The starting design is a 69-residue minibinder modelled against the flagellar protein FlgN from a Deltaproteobacteria bacterium. Every structure and binding effect described here is computed, not measured.

Target: MDETMEVLKGLFHEKMLLYQELVACLKREHRALFSIDVDTLWKIAEEKESIVSEIEGIRGRILSVLSEASIVHGMDTFSFDLMRVYSLIPGIYRGSFKNVCLSIARLGNEARTHSRENRLFIEECLGFLDDLIAVIADTGRPGGVYDNGDFSGNKGQVNLLLHREV

Starting design: MSEKKKFTDEELKKMFPVFAERSKKVNPEFLEKFFKKVKEDASYLFEMYEIVKKAAEEYNEKLPPELDY

Computed backbone of the complex, before any changes:
Amino acid sequence: MDETMEVLKGLFHEKMLLYQELVACLKREHRALFSIDVDTLWKIAEEKESIVSEIEGIRGRILSVLSEASIVHGMDTFSFDLMRVYSLIPGIYRGSFKNVCLSIARLGNEARTHSRENRLFIEECLGFLDDLIAVIADTGRPGGVYDNGDFSGNKGQVNLLLHREV
Amino acid sequence: MSEKKKFTDEELKKMFPVFAERSKKVNPEFLEKFFKKVKEDASYLFEMYEIVKKAAEEYNEKLPPELDY
Repeated sequence: MDETMEVLKGLFHEKMLLYQELVACLKREHRALFSIDVDTLWKIAEEKESIVSEIEGIRGRILSVLSEASIVHGMDTFSFDLMRVYSLIPGIYRGSFKNVCLSIARLGNEARTHSRENRLFIEECLGFLDDLIAVIADTGRPGGVYDNGDFSGNKGQVNLLLHREV
Repeated sequence: MSEKKKFTDEELKKMFPVFAERSKKVNPEFLEKFFKKVKEDASYLFEMYEIVKKAAEEYNEKLPPELDY
């Protein structure tokens, strides 16, 4: 039991460190968006995906530890709830998990705040970029109905933009 | 390495109303920087578009679902 609780505490700590990494990554994303750093944004996309995947993987590992300790929990990776895991920890060990749980909750809230802010900015940028692409795509043709009889004109407009020669 | 391509003056003029309209919601310093980069290298518009689409897809696909408690 003591050994099992040390393993579980290690997993909580690993989860906390991953959320620290996620928060840092989201802050870098905000800066890279404003500095229009395309190369860094691609690196960040990969880093976010990896960190989120590791956070999700920890759910299964925590549930496995609970099951090995014969702690009935009724969760799967989709219904995972960290505060419910905390409440299932035997009372003599639970106090040693309190600070890491509070840290995870704080970091999780911080990550959600930064994610929401970045998402809103990205959605605005996407709408803006869609409008720019549409304006440029229409330079040669304001409408498409009478282009060639088989109606493939939009493909031709995109190719013209991409292969522009001056 | 991609060859630098430039938009014509007429294409840049067509883009300007889009920049002006978006200045109501998007930071003007960001828009000014972006326009300057696009003038220098037209491929930059399409490169930024691809990464912004990727980022939007990632946010729509998933947030860490257990962060809230």

The binder lays three helices against a largely helical surface. Its first helix covers target Phe128, Leu132, Val135 and Ile136, and its second meets target Phe34 and Ile36. The third runs from target Ile133 past Leu129 and Ile122 to Glu29, and a tail reaches target Arg59 and Arg112. Each variant is compared with the template, the best design so far.

## Variant 1

Met15→Arg, Glu50→Ile and Glu58→Lys sharply decrease predicted affinity. Arg15 and Lys58 form salt bridges with target Asp138 and Glu49, and Ile50 touches target Trp42. However, position 15 leaves target Leu132 and Ile136 and the binder shifts, suggesting that the new charge pairs cannot replace hydrophobic packing.

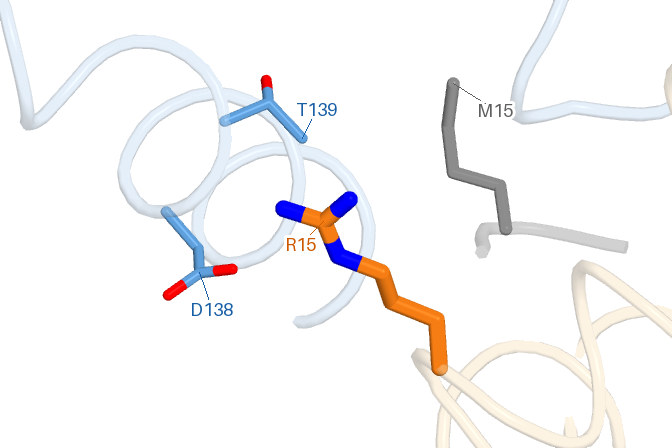
Met15→Arg near target Asp138 and Thr139, poses overlaid, with the old side chain gray, the new orange and target residues blue. Dashes in these pictures mark polar contacts in a single prediction; a bond that most other predictions lack is treated as absent in the text.

## Variant 2

Phe30→Tyr, Tyr49→Arg and Glu58→Ala are disfavored by the calculation. Arg49 turns a hydrogen bond with target Asp130 into a salt bridge but gives up target Leu126. In a shifted pose, Tyr30 loses target Cys125 and Ala58 has no stable partner.

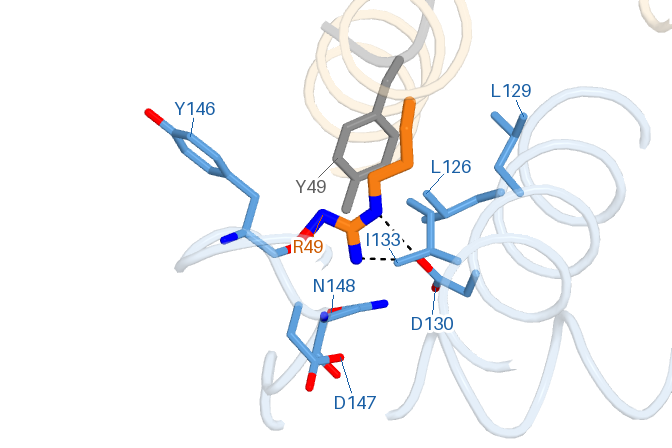
Tyr49→Arg with target Leu126, Leu129, Asp130 and Ile133.

## Variant 3

With Tyr59→Pro and Tyr69→Gly, predicted binding is weaker. Tyr69 only grazed the target, whereas Tyr59 hydrogen-bonded to target Glu29 and lay against Ser115, Asn118, Arg119 and Ile122. Proline keeps none of this and tends to disrupt helices, making it the likelier cause.

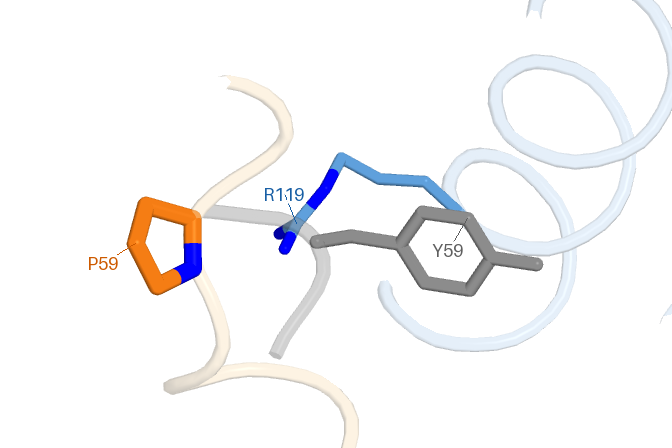
Tyr59→Pro near target Arg119, poses overlaid.

## Variant 4

Predicted affinity is much lower with Phe7→Tyr, Lys14→Asn and Tyr59→Ile. Ile59 retains some packing but cannot hydrogen-bond to target Glu29. Position 7 moves from target Ile136 to Ala134, Asn14 lets go of target Val135, and binder Met15 and Val18 lose contacts as the pose changes.

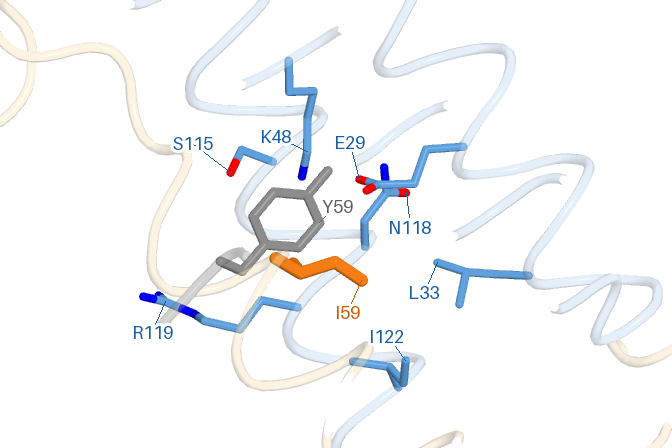
Tyr59→Ile with target Glu29, Leu33, Arg119 and Ile122.

## Variant 5

Lys5→Glu, Arg22→Tyr and Leu45→Phe increase predicted affinity. Arg22 had salt bridges to target Glu124 and Asp131; Tyr22 instead lies against target Gly127, Phe128 and Asp131, hydrogen-bonding to the first two backbones and to Asp131. Phe45 adds target Leu129 to its contacts with Leu132 and Ile133, while position 5 remains outside the interface. Either ring may improve the fit, and all three edits enter the template.

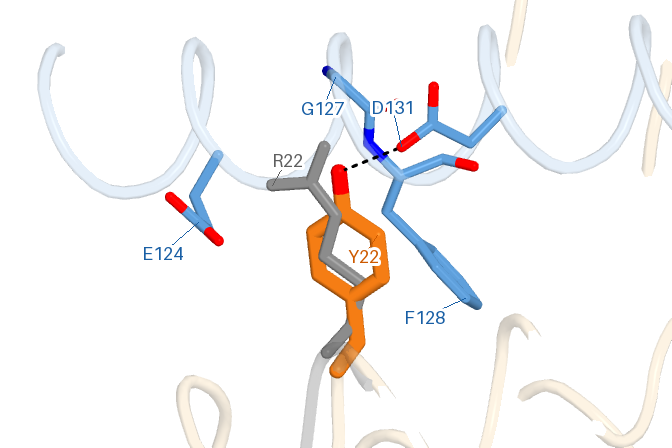
Arg22→Tyr with target Glu124, Gly127, Phe128 and Asp131.

## Variant 6

Ala55→Arg and Asp68→Asn are expected to hurt binding. Arg55 keeps target Ile122 and pairs with Glu29, but it also approaches target Lys48, whose positive charge may repel it. Position 68 exchanges a backbone hydrogen bond to target Tyr19 for one to Arg59.

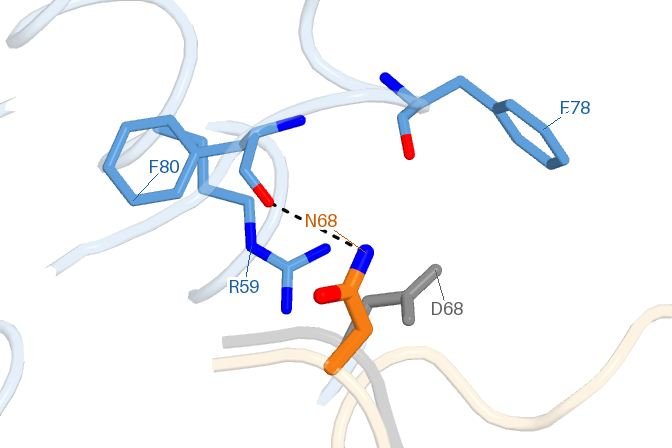
Asp68→Asn with target Arg59, Phe78 and Phe80.

## Variant 7

Lys37→Tyr and Glu58→Ile leave predicted affinity about the same. Tyr37 rests on target Ile36, as the lysine did. Ile58 packs against target Ala45, Lys48 and Glu49, removing both a salt bridge to Lys48 and a likely repulsion from Glu49, changes that may cancel.

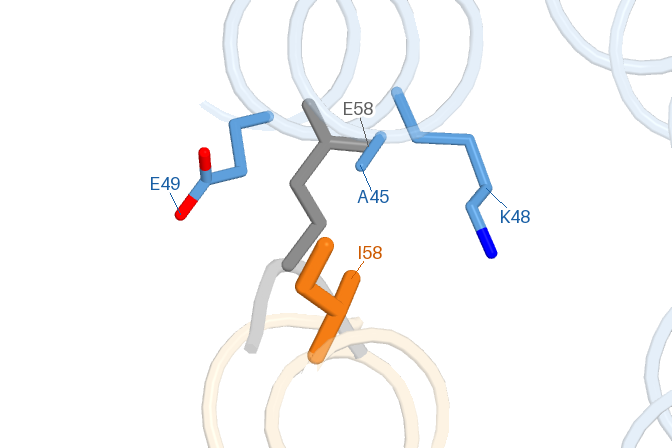
Glu58→Ile with target Ala45, Lys48 and Glu49.

## Variant 8

Predicted binding is far weaker after Lys33→Ala and Glu66→Asp. Ala33 loses the packing and backbone hydrogen bond at target Phe34, and nearby binder Phe30 releases target Phe121 and Cys125. The shorter Asp66 pairs with target Arg59 instead of contacting Arg112. Either site could be responsible.

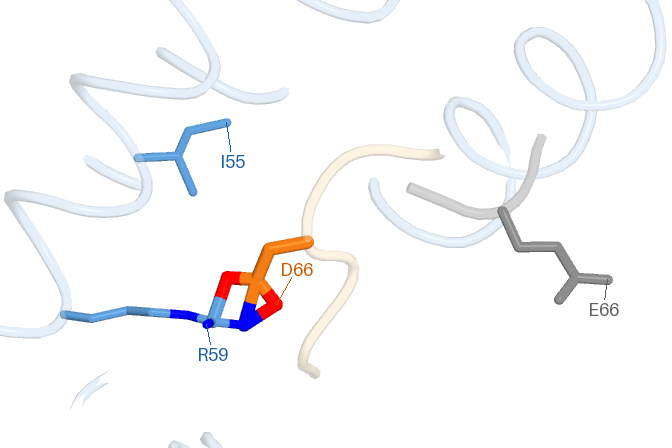
Glu66→Asp with target Ile55 and Arg59, poses overlaid.

## Variant 9

The calculation disfavors Glu5→Met, Tyr22→Ser and Lys33→Glu. Ser22 still touches target Phe128 but makes none of the tyrosine's hydrogen bonds, probably for lack of reach. Glu33 trades target Phe34 for Ile36, losing another hydrogen bond, and Met5 finds no partner.

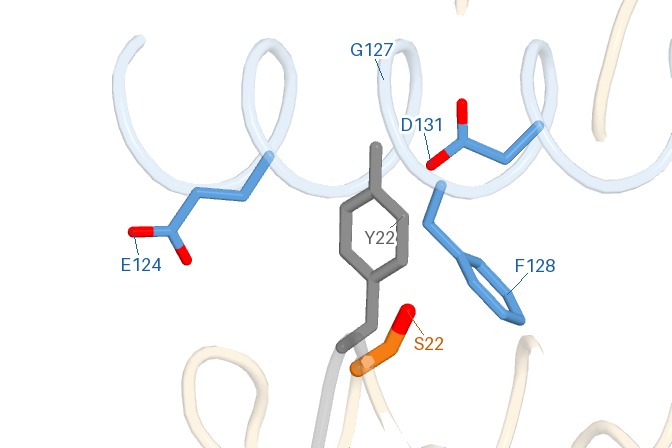
Tyr22→Ser with target Gly127, Phe128 and Asp131.

## Variant 10

Lys14→Ile and Val18→Asn greatly lower predicted affinity. Val18 sat among target Phe128, Asp131, Leu132 and Val135, a mostly nonpolar site that plausibly suits an amide poorly. Asn18 moves toward target Gly127 and makes a backbone hydrogen bond to Asp131. Ile14 loses target Thr139, and binder Phe7 and Met15 leave target Ile136.

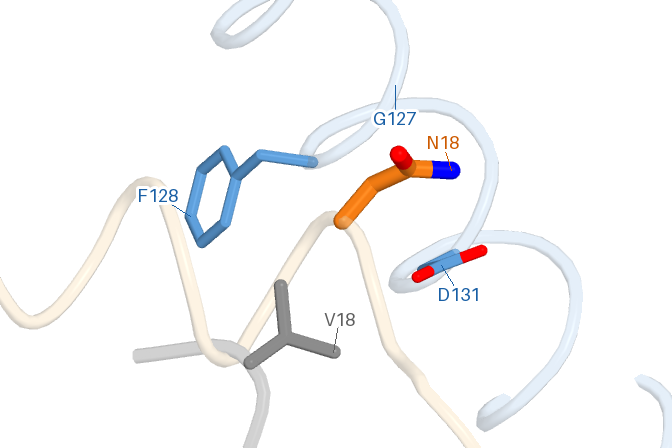
Val18→Asn with target Gly127, Phe128 and Asp131, poses overlaid.

## Variant 11

With Ala42→Lys and Ala56→Gly, predicted affinity decreases. The contacts explain little: position 42 has no lasting partner, and Ala56 only brushed target Ile122 and Leu126. Glycine may destabilize the third helix.

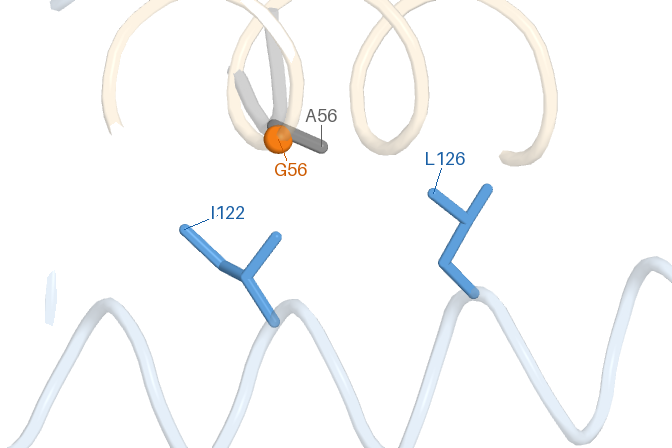
Ala56→Gly with target Ile122 and Leu126.

## Variant 12

Val18→Leu and Phe30→Tyr make little difference to predicted binding. Leu18 keeps all four of valine's partners, so the site appears to accept a slightly larger aliphatic group. Tyr30 leaves target Phe34, Ile36, Phe121 and Cys125 for Ser35, a loss perhaps offset as binder Tyr22 reaches Cys125.

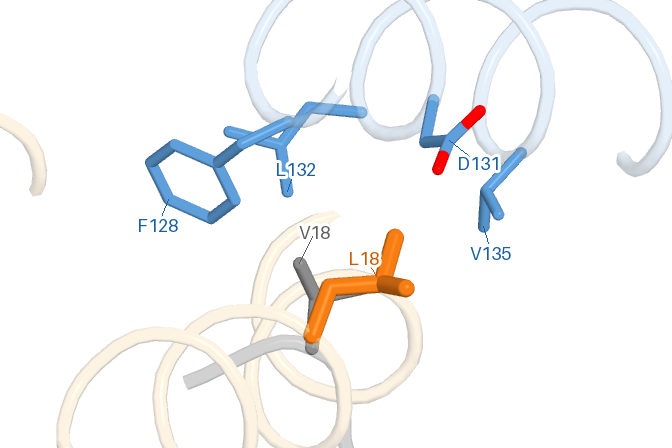
Val18→Leu with target Phe128, Asp131, Leu132 and Val135, poses overlaid.

## Variant 13

Val18→Pro, Tyr22→Gln and Glu66→Tyr are strongly disfavored by the calculation. Positions 18 and 22 both lose their hold around target Phe128, and proline may distort the first helix. Tyr66 leaves target Arg112 to meet Tyr19, Val52, Ile55, Glu56 and Arg59, apparently without compensating.

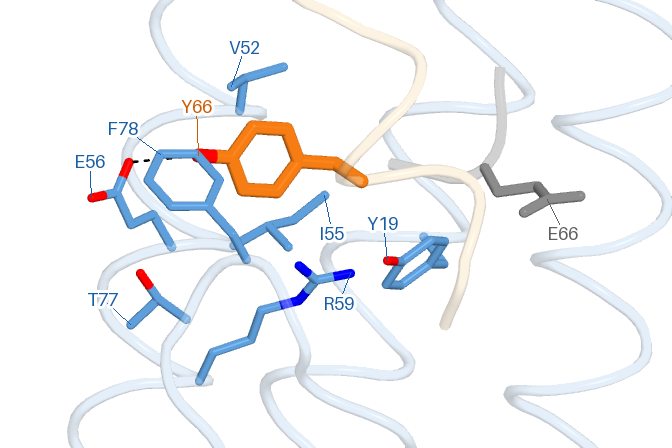
Glu66→Tyr with target Tyr19, Val52, Ile55, Glu56 and Arg59, poses overlaid.

## Variant 14

Predicted affinity falls steeply with Met15→Glu and Glu58→Asn. Asn58 replaces the salt bridge to target Lys48 with a hydrogen bond to Glu49. Glu15 abandons target Leu132 and Ile136, and the binder shifts. As with arginine earlier, a charge at position 15 seems ill suited to this patch, although position 58 changes both times.

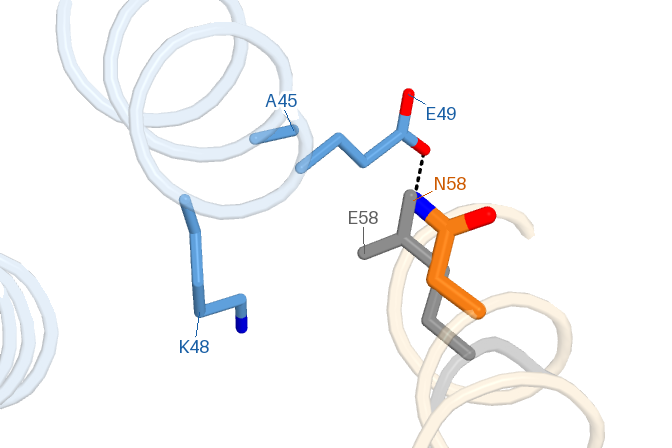
Glu58→Asn with target Ala45, Lys48 and Glu49.

## Variant 15

Glu11→Ala, Phe30→Glu and Tyr59→Leu weaken predicted binding. Ala11 loses target Thr139, and Glu30 leaves its hydrophobic partners for target Ser35. Leu59 gives up the tyrosine's whole network, including the hydrogen bond to target Glu29, and only skims the surface in an altered pose.

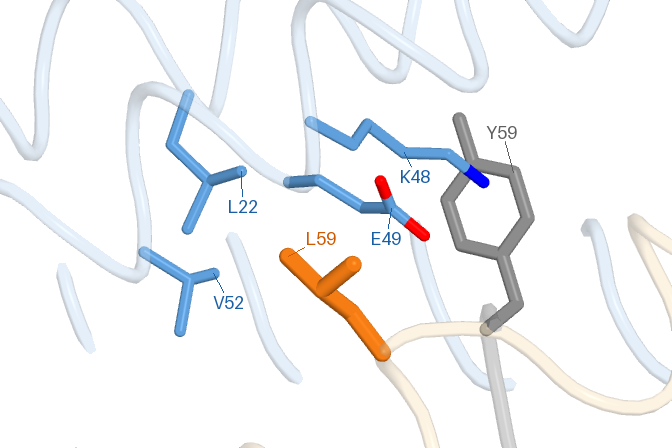
Tyr59→Leu with target Leu22, Lys48, Glu49 and Val52, poses overlaid.

## Variant 16

Glu5→Tyr, Val18→Tyr and Ala42→Tyr are expected to hurt binding severely. Positions 5 and 42 stay clear of the target. Tyr18 keeps only target Val135 of valine's partners, and binder Phe19 loses target Leu132, suggesting that the ring is too bulky for this site.

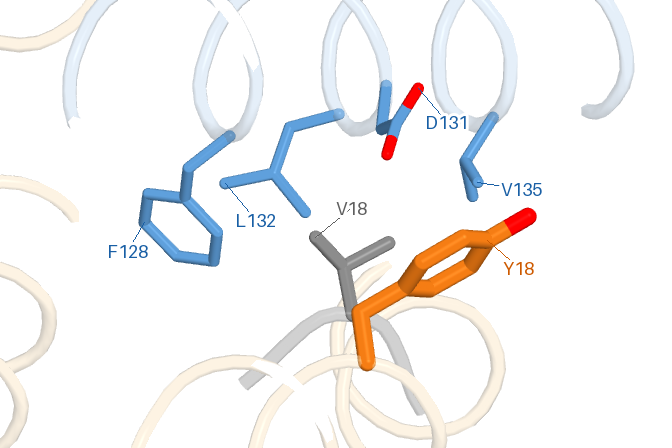
Val18→Tyr with target Phe128, Asp131, Leu132 and Val135.

## Variant 17

Predicted affinity is lower with Phe19→Met and Tyr22→Arg. Met19 holds target Phe128 but not Leu132. Arg22 regains its salt bridge to target Asp131, yet packs less broadly and loses the hydrogen bond to the Phe128 backbone. This fits a preference for rings here, without separating the two edits.

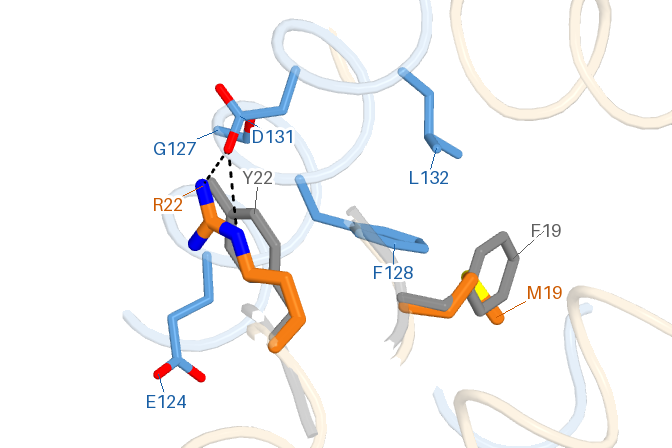
Tyr22→Arg and Phe19→Met with target Gly127, Phe128, Asp131 and Leu132.

## Variant 18

After Glu11→Ala and Phe46→Tyr, predicted affinity is essentially unchanged. Ala11 loses target Thr139, while position 46 exchanges a glancing contact with target Ile133 for packing on Leu162. Both positions appear peripheral.

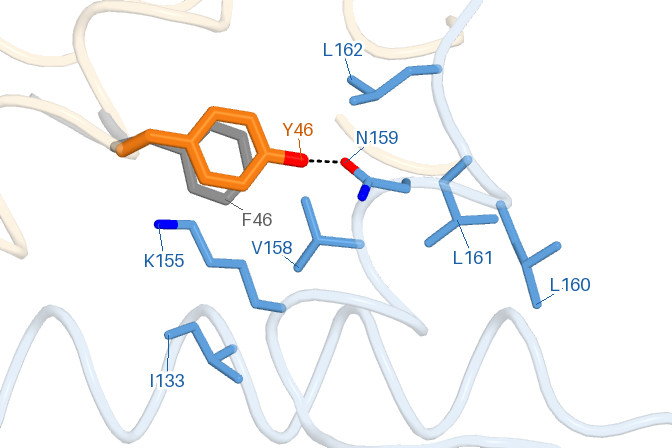
Phe46→Tyr with target Ile133 and Leu162.

## Variant 19

Tyr44→Phe and Met48→Phe are favored by the calculation. Tyr44 had no stable contact in the template, whereas Phe44 rests on target Ile36. Phe48 keeps methionine's partners, target Ile36, Val38 and Leu41, and adds Leu129. Together the rings probably fill this hydrophobic surface more fully, and both are carried forward.

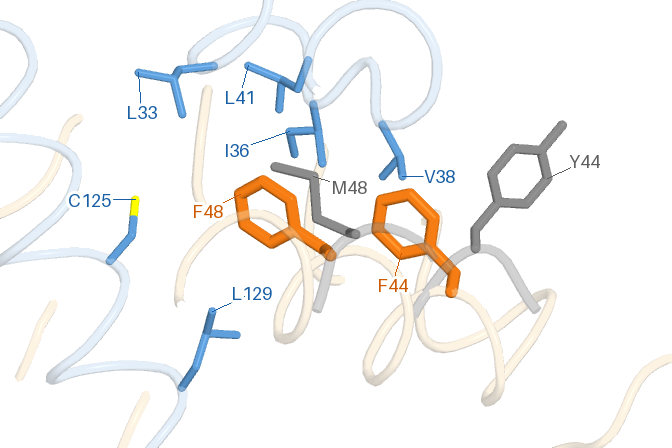
Met48→Phe and Tyr44→Phe with target Ile36, Val38, Leu41 and Leu129.

## The resulting design

Variant 19 is the best design overall, with stronger predicted binding than the start and a confidently modelled interface. It carries Lys5→Glu, Arg22→Tyr, Tyr44→Phe, Leu45→Phe and Met48→Phe.

Final design: MSEKEKFTDEELKKMFPVFAEYSKKVNPEFLEKFFKKVKEDASFFFEFYEIVKKAAEEYNEKLPPELDY

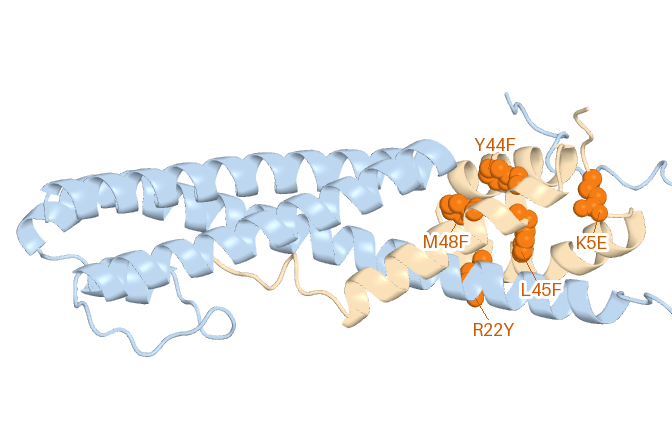
The final complex, with the target pale blue, the binder pale orange and side chains that differ from the start as orange spheres.

## What the target asks of a binder

Because edits came in groups, preferences at single positions are inferences. The predictions favor broad hydrophobic coverage, with phenylalanine at binder positions 44, 45 and 48 over target Ile36, Val38, Leu41, Leu129, Leu132 and Ile133. Against target Phe128, Leu132, Val135 and Ile136, they favor Met15, Phe19 and valine or leucine at position 18.

Where packing meets polar groups, the predictions favor binder Tyr22, Tyr49 and Tyr59, which hydrogen-bond to target Asp131, Asp130 and Glu29, respectively. Binder Lys33, bonded to the backbone of target Phe34, also seems worth keeping. Binder positions 11, 37 and 46 appear more tolerant.

The calculation argues against charges at position 15, polar or bulky residues at 18, arginine at 55, and proline or glycine within the contacting helices. New salt bridges repeatedly fail to rescue predicted affinity when they come at the cost of hydrophobic packing.